# Antibody interface edits against a TfoX N-terminal domain-containing protein

Target, a TfoX N-terminal domain-containing protein from the Bacteroidota/Chlorobiota group: MNALNKYNEAGESIEGAVSSNFFGKPCFKYNGKAFLSFFQEQMVFKLTNPEIHKEAMSLTGTKLFDPSGKNRPMKQWVQIPSEYSEKLIYFAEKAKEL

Starting antibody Fv: VH: EVQLVQSGPELKKPGASVKVSCKASGYNIAYDGINWVRQAPGQGLEWMGWIDLDLDMITYADDFKGRFVFSLDTSVSTAYLQISSLKAEDTAVYYCERQGKIYNWGQGTLVTVSS VL: DIQVTQSPSSLSASVGDRVTITCITSTDINYDLNWYQQKPGKVPKLLISGANKLQPGVPSRFSGSGSGTDFTLTISSLQPEDVATYYCLQVDQFPQTFGQGTKVEIK

Numbering is sequential along each chain; binder residues are marked VH or VL, and unmarked residues are the target's. The site comprised a hydrophobic patch (Phe22, Phe23, Met74, Trp77), several lysines (Lys25, Lys29, Lys33), a strand at Val18–Asn21, and the segments Phe38–Glu41 and Asp66–Lys70. All structures and outcomes were predicted, and none was measured. Each mutant was made from and compared with the template, the best design so far.

## The hydrophobic patch and its rim

VH L55F and VL D32N/V91L were combined. VH Leu55 had rested against the hydrophobic patch, VL Asp32 had formed a salt bridge with Lys25, and VL Val91 had touched Gly24. In this model, the edits appeared to leave the binder much worse at binding the target. No reliable pose emerged, so crowding and lost charge pairing remained only possible causes.

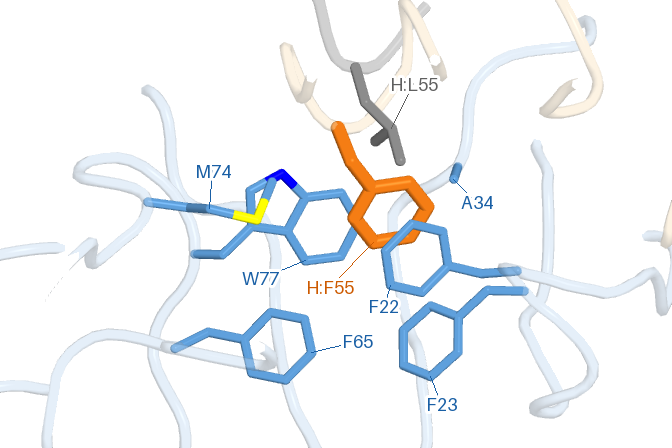
VH L55F near target Phe22, Phe23, Met74 and Trp77, with the old side chain gray, the new one orange and target residues blue. Only one of the repeated predictions is pictured each time, with dashes for its possible hydrogen bonds; the text follows the consensus of the predictions, so the two can differ.

VH K101R accompanied VL N30W/Q96F. VH Lys101 had hydrogen-bonded through its backbone to Ser20, while VL Asn30 had bonded to Glu41 and VL Gln96 to the Phe23 backbone. Predicted engagement of the target intensified, and this mutant became the template. VH Arg101 kept the backbone bond and reached Val18, VL Trp30 lay against Gln40 and Glu41, and VL Phe96 met Phe23. Elsewhere, VH Met57 reached Phe23, VH Gly100 bonded to Ser20 and VL Asp92 to Gln40. Broader packing probably outweighed the hydrogen bonds given up.

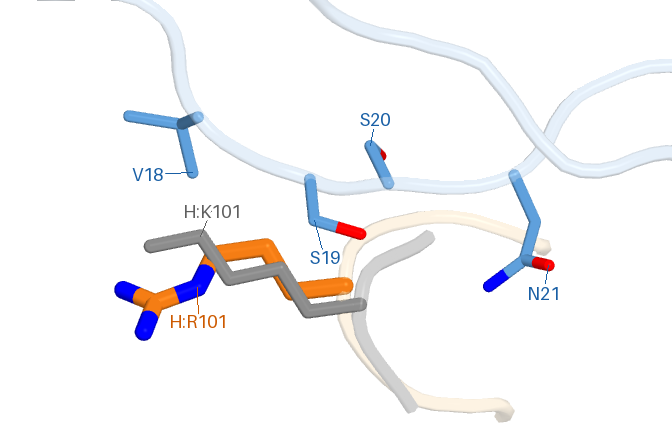
VH K101R beside target Val18–Asn21.

## VH CDR1 and CDR3

In VH Y31F/R101Y/Y103N, the replaced residues had touched Gly32, Val18 and Asn21, respectively. Our calculations indicated that the edits strongly disfavored complex formation. The binder could not be placed confidently, so no new contacts were available to explain the result.

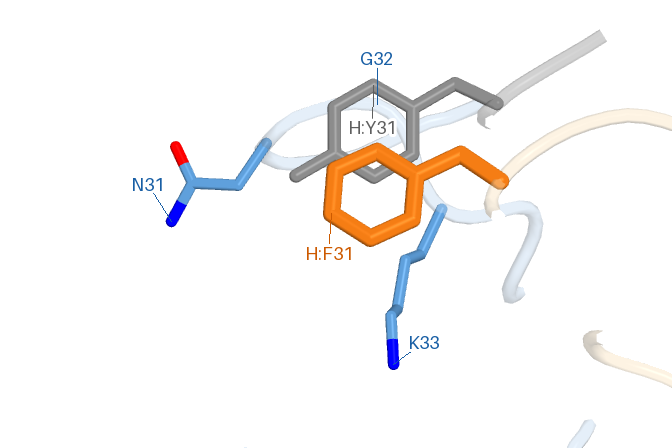
VH Y31F beside target Asn31, Gly32 and Lys33.

VH D32L/R101T/Y103A replaced the salt-bridge partner of Lys29 and the side chains lying against Val18 and Asn21. The mutant appeared far worse at binding in the model. Its pose was uncertain, although removing a charge while shortening side chains plausibly cost both attraction and packing.

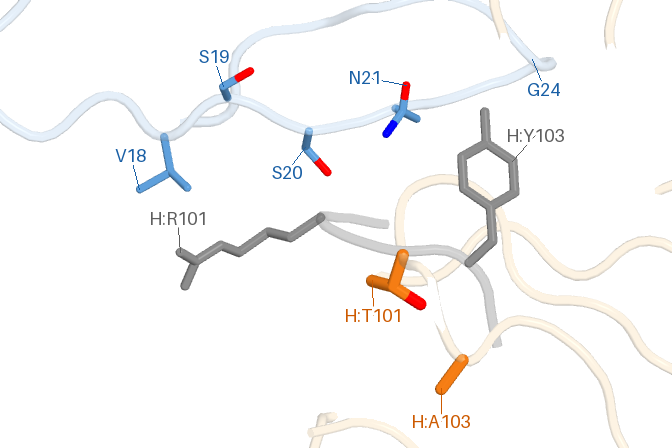
VH R101T/Y103A laid onto the template's pose, with target Val18–Asn21 and Gly24.

## VH CDR2 and the VL loops

VH D54E and VL D92E each lengthened an acidic side chain. VH Asp54 had paired with Lys33 and bonded to the Ala34 backbone; VL Asp92 had bonded to Lys25 and Gln40. Computed engagement waned. VH Glu54 shifted its salt bridge to Lys46 and lost Ala34, while VL Glu92 kept its bonds and reached Phe39. Reach may therefore have mattered as well as charge.

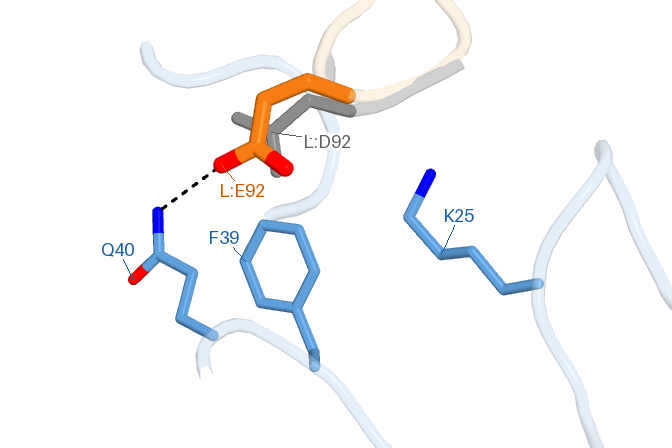
VL D92E with target Lys25, Phe39 and Gln40.

VH M57I was paired with VL W30Q. The methionine had contacted Phe23 and Met74, and the tryptophan Gln40 and Glu41. Calculations indicated that the pair disfavored complex formation. Both replacements kept those partners, but VL Asp92 lost its backbone bond to Lys25. The contacts explained little else, although glutamine offers less packing surface than tryptophan.

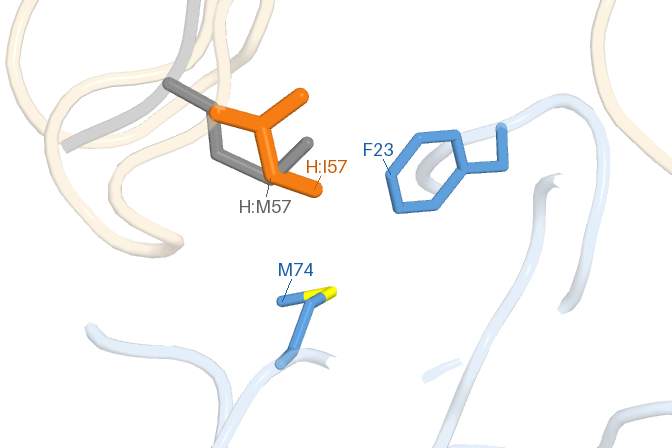
VH M57I with target Phe23 and Met74.

VL D32N/V91N replaced an aspartate that, in this template, only grazed Phe39, and a valine that lay against Gly24. The edits appeared to weaken modelled binding. VL Asn32 merely brushed Lys25, and VL Asn91 exchanged packing for a hydrogen bond to the Gly24 backbone. Despite gains elsewhere, VH Met57 lost Phe23 and VH Gly100 lost Ser20. A nonpolar side chain may have suited Gly24 better than an amide, which is costly to desolvate.

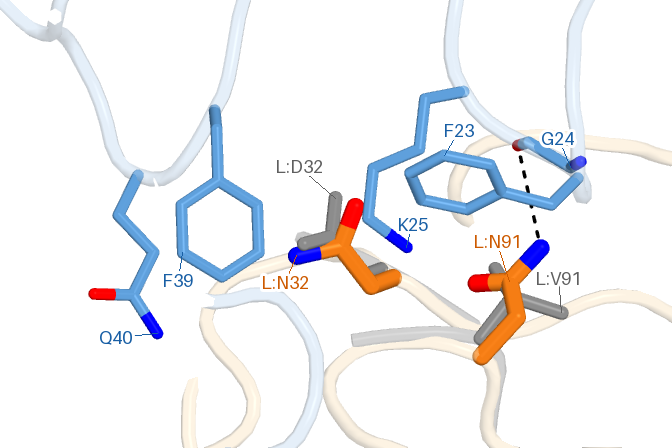
VL D32N/V91N with target Phe23–Lys25, Phe39 and Gln40.

## The CDR3 loops and their neighbors

In VL D92V/Q93K, the aspartate had bonded to Lys25 through its backbone and also to Gln40, while the glutamine had skimmed Gln40 and Pro67–Gly69. Predicted engagement fell sharply, and no dependable pose was found. Removing an acid and adding a lysine may have been unfavorable near this lysine-rich surface.

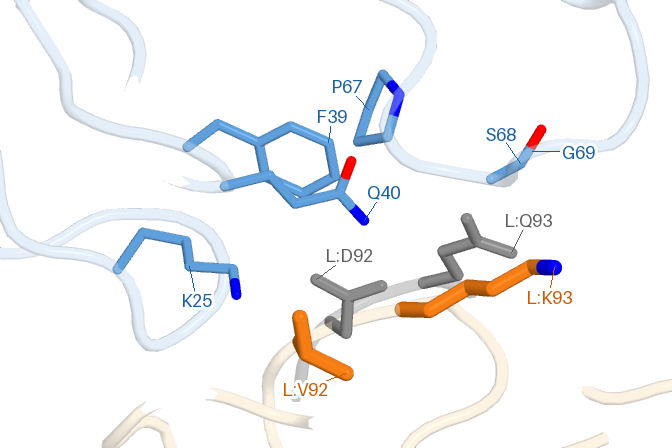
VL D92V/Q93K with target Lys25, Phe39, Gln40 and Pro67–Gly69.

VH Y103R and VL F94L removed aromatic rings that had rested, respectively, on Asn21 and on Phe23 and Pro67. By our calculations, they strongly disfavored the complex. VL Leu94 kept its partners and added Ser68, but VH Arg103 scarcely reached the target, and neighboring VH Gln99 and VH Gly100 lost hydrogen bonds. This suggested that the tyrosine helped position VH CDR3.

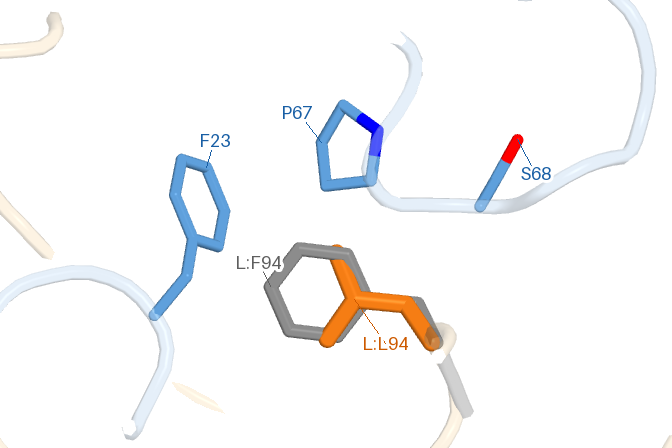
VL F94L with target Phe23, Pro67 and Ser68.

VH D32E/Y103H and VL V91I altered the partners of Lys29, Asn21 and Gly24, respectively. In the model, binding appeared much poorer. Without a trustworthy pose the cause was unresolved, but retaining an acid, a ring and a branched hydrophobe was not sufficient.

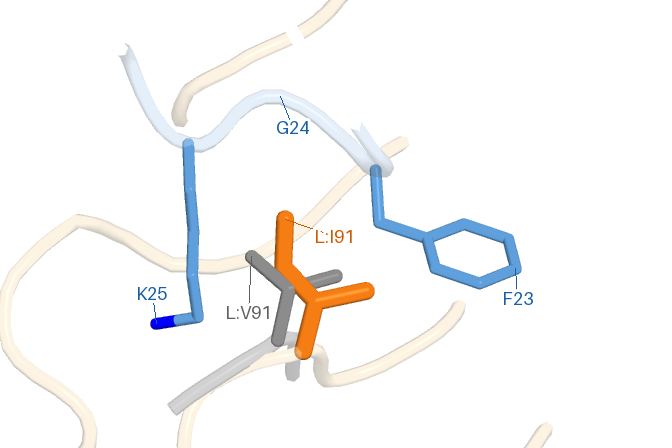
VL V91I with target Phe23, Gly24 and Lys25.

VH Y31N/Y103R exchanged the tyrosines that had covered Gly32 and Asn21. Computed engagement waned steeply. No placement was convincing, so the loss of flat packing surfaces was only a tentative explanation.

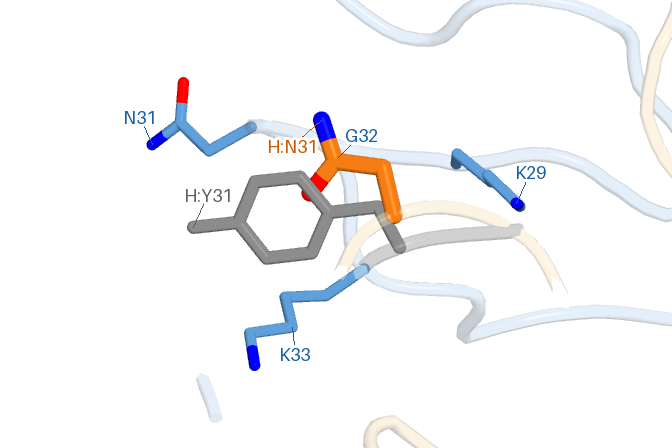
VH Y31N with target Lys29 and Asn31–Lys33.

In VL Y31N/F94Y, the tyrosine had lightly touched Glu41, and the phenylalanine had contacted Phe23 and Pro67. Our calculations indicated that the edits favored complex formation, and both entered the template. VL Asn31 made no steady contact, whereas VL Tyr94 kept its packing and its backbone bond with Pro67 and added Ser68. VL Gln93 settled against Gly69, and VH Leu55 lost Phe23. A closer fit along Pro67–Gly69 may have helped, although VL Leu94 had also reached Ser68.

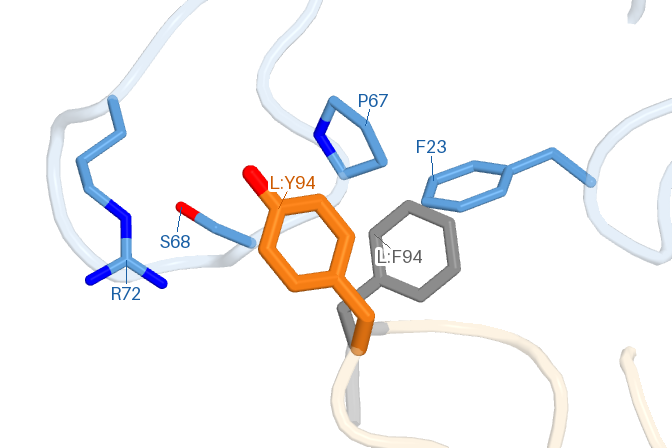
VL F94Y with target Phe23, Pro67, Ser68 and Arg72.

VH Y31Q/R101I changed the side chains resting on Gly32 and Val18. The edits appeared to leave modelled binding far weaker. VH Gln31 retained the backbone bond to Lys29 but lost Gly32. VH Ile101 leaned on Ser20, to which neither it nor VH Gly100 was now hydrogen-bonded. Lost packing and a loosened hold on the strand could both have contributed.

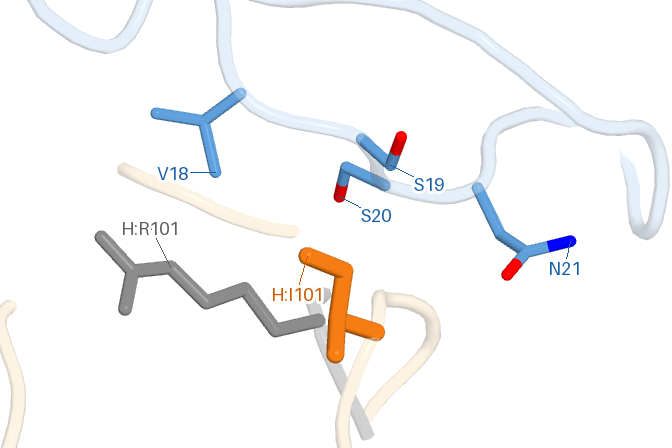
VH R101I beside target Val18–Asn21.

## The Gln40 and Pro67 surfaces

VL D32Y/Q93Y replaced an aspartate at the fringe of Phe39 and a glutamine lying along Pro67–Gly69. Predicted engagement intensified, and the mutant became the template. VL Tyr32 packed against Lys25, Phe39 and Gln40 and hydrogen-bonded to the backbones of Phe38 and Gln40. VL Tyr93 kept the loop contacts, added Phe39 and bonded to Gln40. Tyrosine probably suited this mixed surface by supplying both a ring and a hydroxyl.

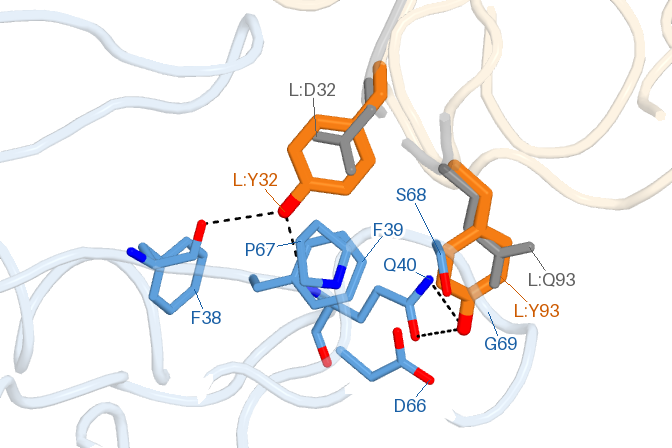
VL D32Y/Q93Y with target Phe38–Gln40 and Asp66–Gly69.

VH R101Q and VL Y32W changed an arginine whose backbone held Ser20 and the tyrosine bonded to Phe38 and Gln40. Calculations indicated that they disfavored the complex. VH Gln101 kept its bond and touched Val18, while VL Trp32 lay against Lys25, Pro26 and Phe38 without hydrogen bonds. The larger ring apparently could not stand in for the hydroxyl, though its effect was not isolated.

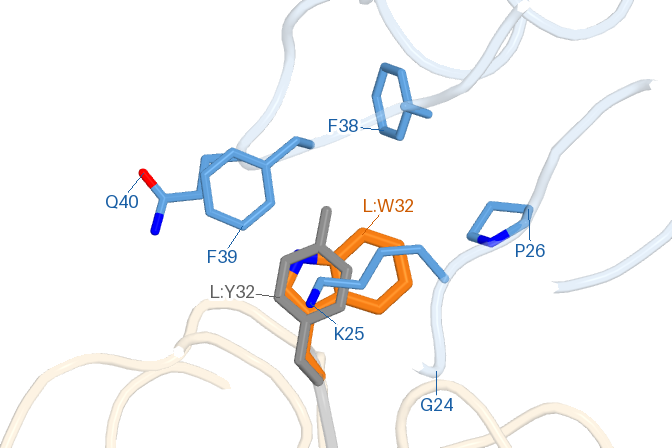
VL Y32W with target Gly24–Pro26 and Phe38–Gln40.

VH D54N and VL Y93F altered the acid that held Lys33 and Ala34 and the tyrosine spanning Phe39, Gln40 and Pro67–Gly69. The mutant appeared worse at binding in this model. VH Asn54 lost the salt bridge and bonded to the Gly32 backbone instead of Ala34. VL Phe93 preserved the packing but lacked the Gln40 bond. Either polar loss could have been responsible.

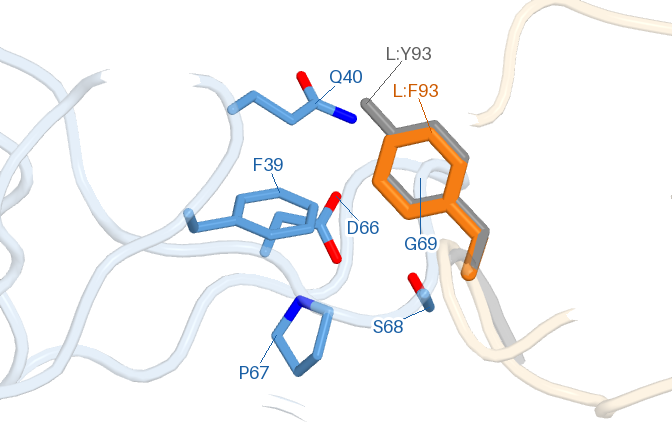
VL Y93F with target Phe39, Gln40 and Asp66–Gly69.

VH D52L was combined with VL Y94I. The aspartate had grazed Phe22, and the tyrosine had lain against Pro67 and Ser68. Computed engagement waned. Both replacements kept those contacts, but VH Asp54 lost its Ala34 bond and VL Tyr93 lost Pro67, suggesting that the original residues had supported their neighbors.

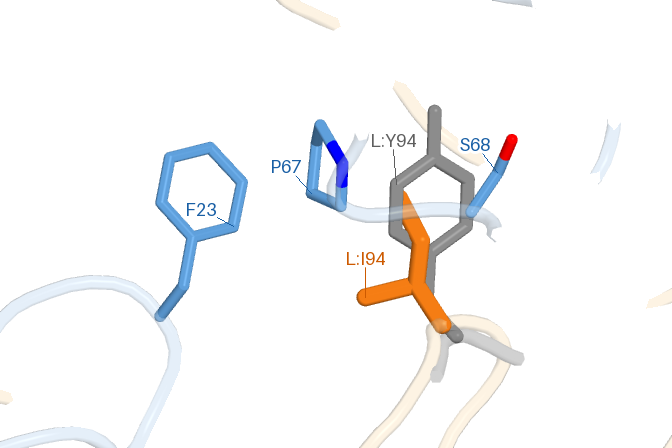
VL Y94I with target Phe23, Pro67 and Ser68.

## The whole interface

The best design overall carried VH K101R and VL N30W/Y31N/D32Y/Q93Y/F94Y/Q96F, and was predicted to bind far better than the starting Fv.

Its sequence was: VH: EVQLVQSGPELKKPGASVKVSCKASGYNIAYDGINWVRQAPGQGLEWMGWIDLDLDMITYADDFKGRFVFSLDTSVSTAYLQISSLKAEDTAVYYCERQGRIYNWGQGTLVTVSS VL: DIQVTQSPSSLSASVGDRVTITCITSTDIWNYLNWYQQKPGKVPKLLISGANKLQPGVPSRFSGSGSGTDFTLTISSLQPEDVATYYCLQVDYYPFTFGQGTKVEIK

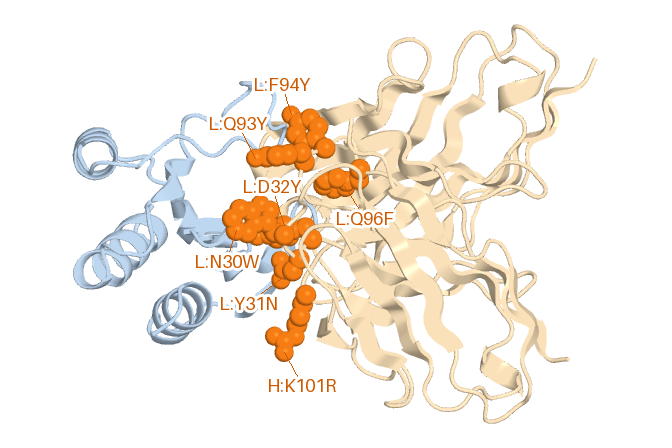
The final complex, with the target pale blue, the binder pale orange and side chains that differ from the start as orange spheres.

Because edits always came in groups, preferences at single positions remained inferences. The predictions favored an aromatic VL surface: VL Trp30 over Gln40 and Glu41, VL Phe96 against Phe23, VL Tyr94 along Pro67, and VL Tyr32 and VL Tyr93 both packing and hydrogen-bonding around Phe38–Gln40. They also favored keeping compact, nonpolar VL Val91 at Gly24 and acidic VL Asp92 beside it.

In VH, the predictions favored short acids, VH Asp32 and VH Asp54, opposite Lys29 and Lys33, with aliphatic VH Leu55 and VH Met57 on the hydrophobic patch and VH Arg101 by Ser20. Every mutant lacking VH Tyr31 or VH Tyr103 fared far worse. The changes to avoid, by these predictions, were removing those tyrosines, lengthening or neutralizing the salt-bridging VH aspartates, enlarging VL Val91, and trading the contacting VL rings for aliphatic or amide side chains.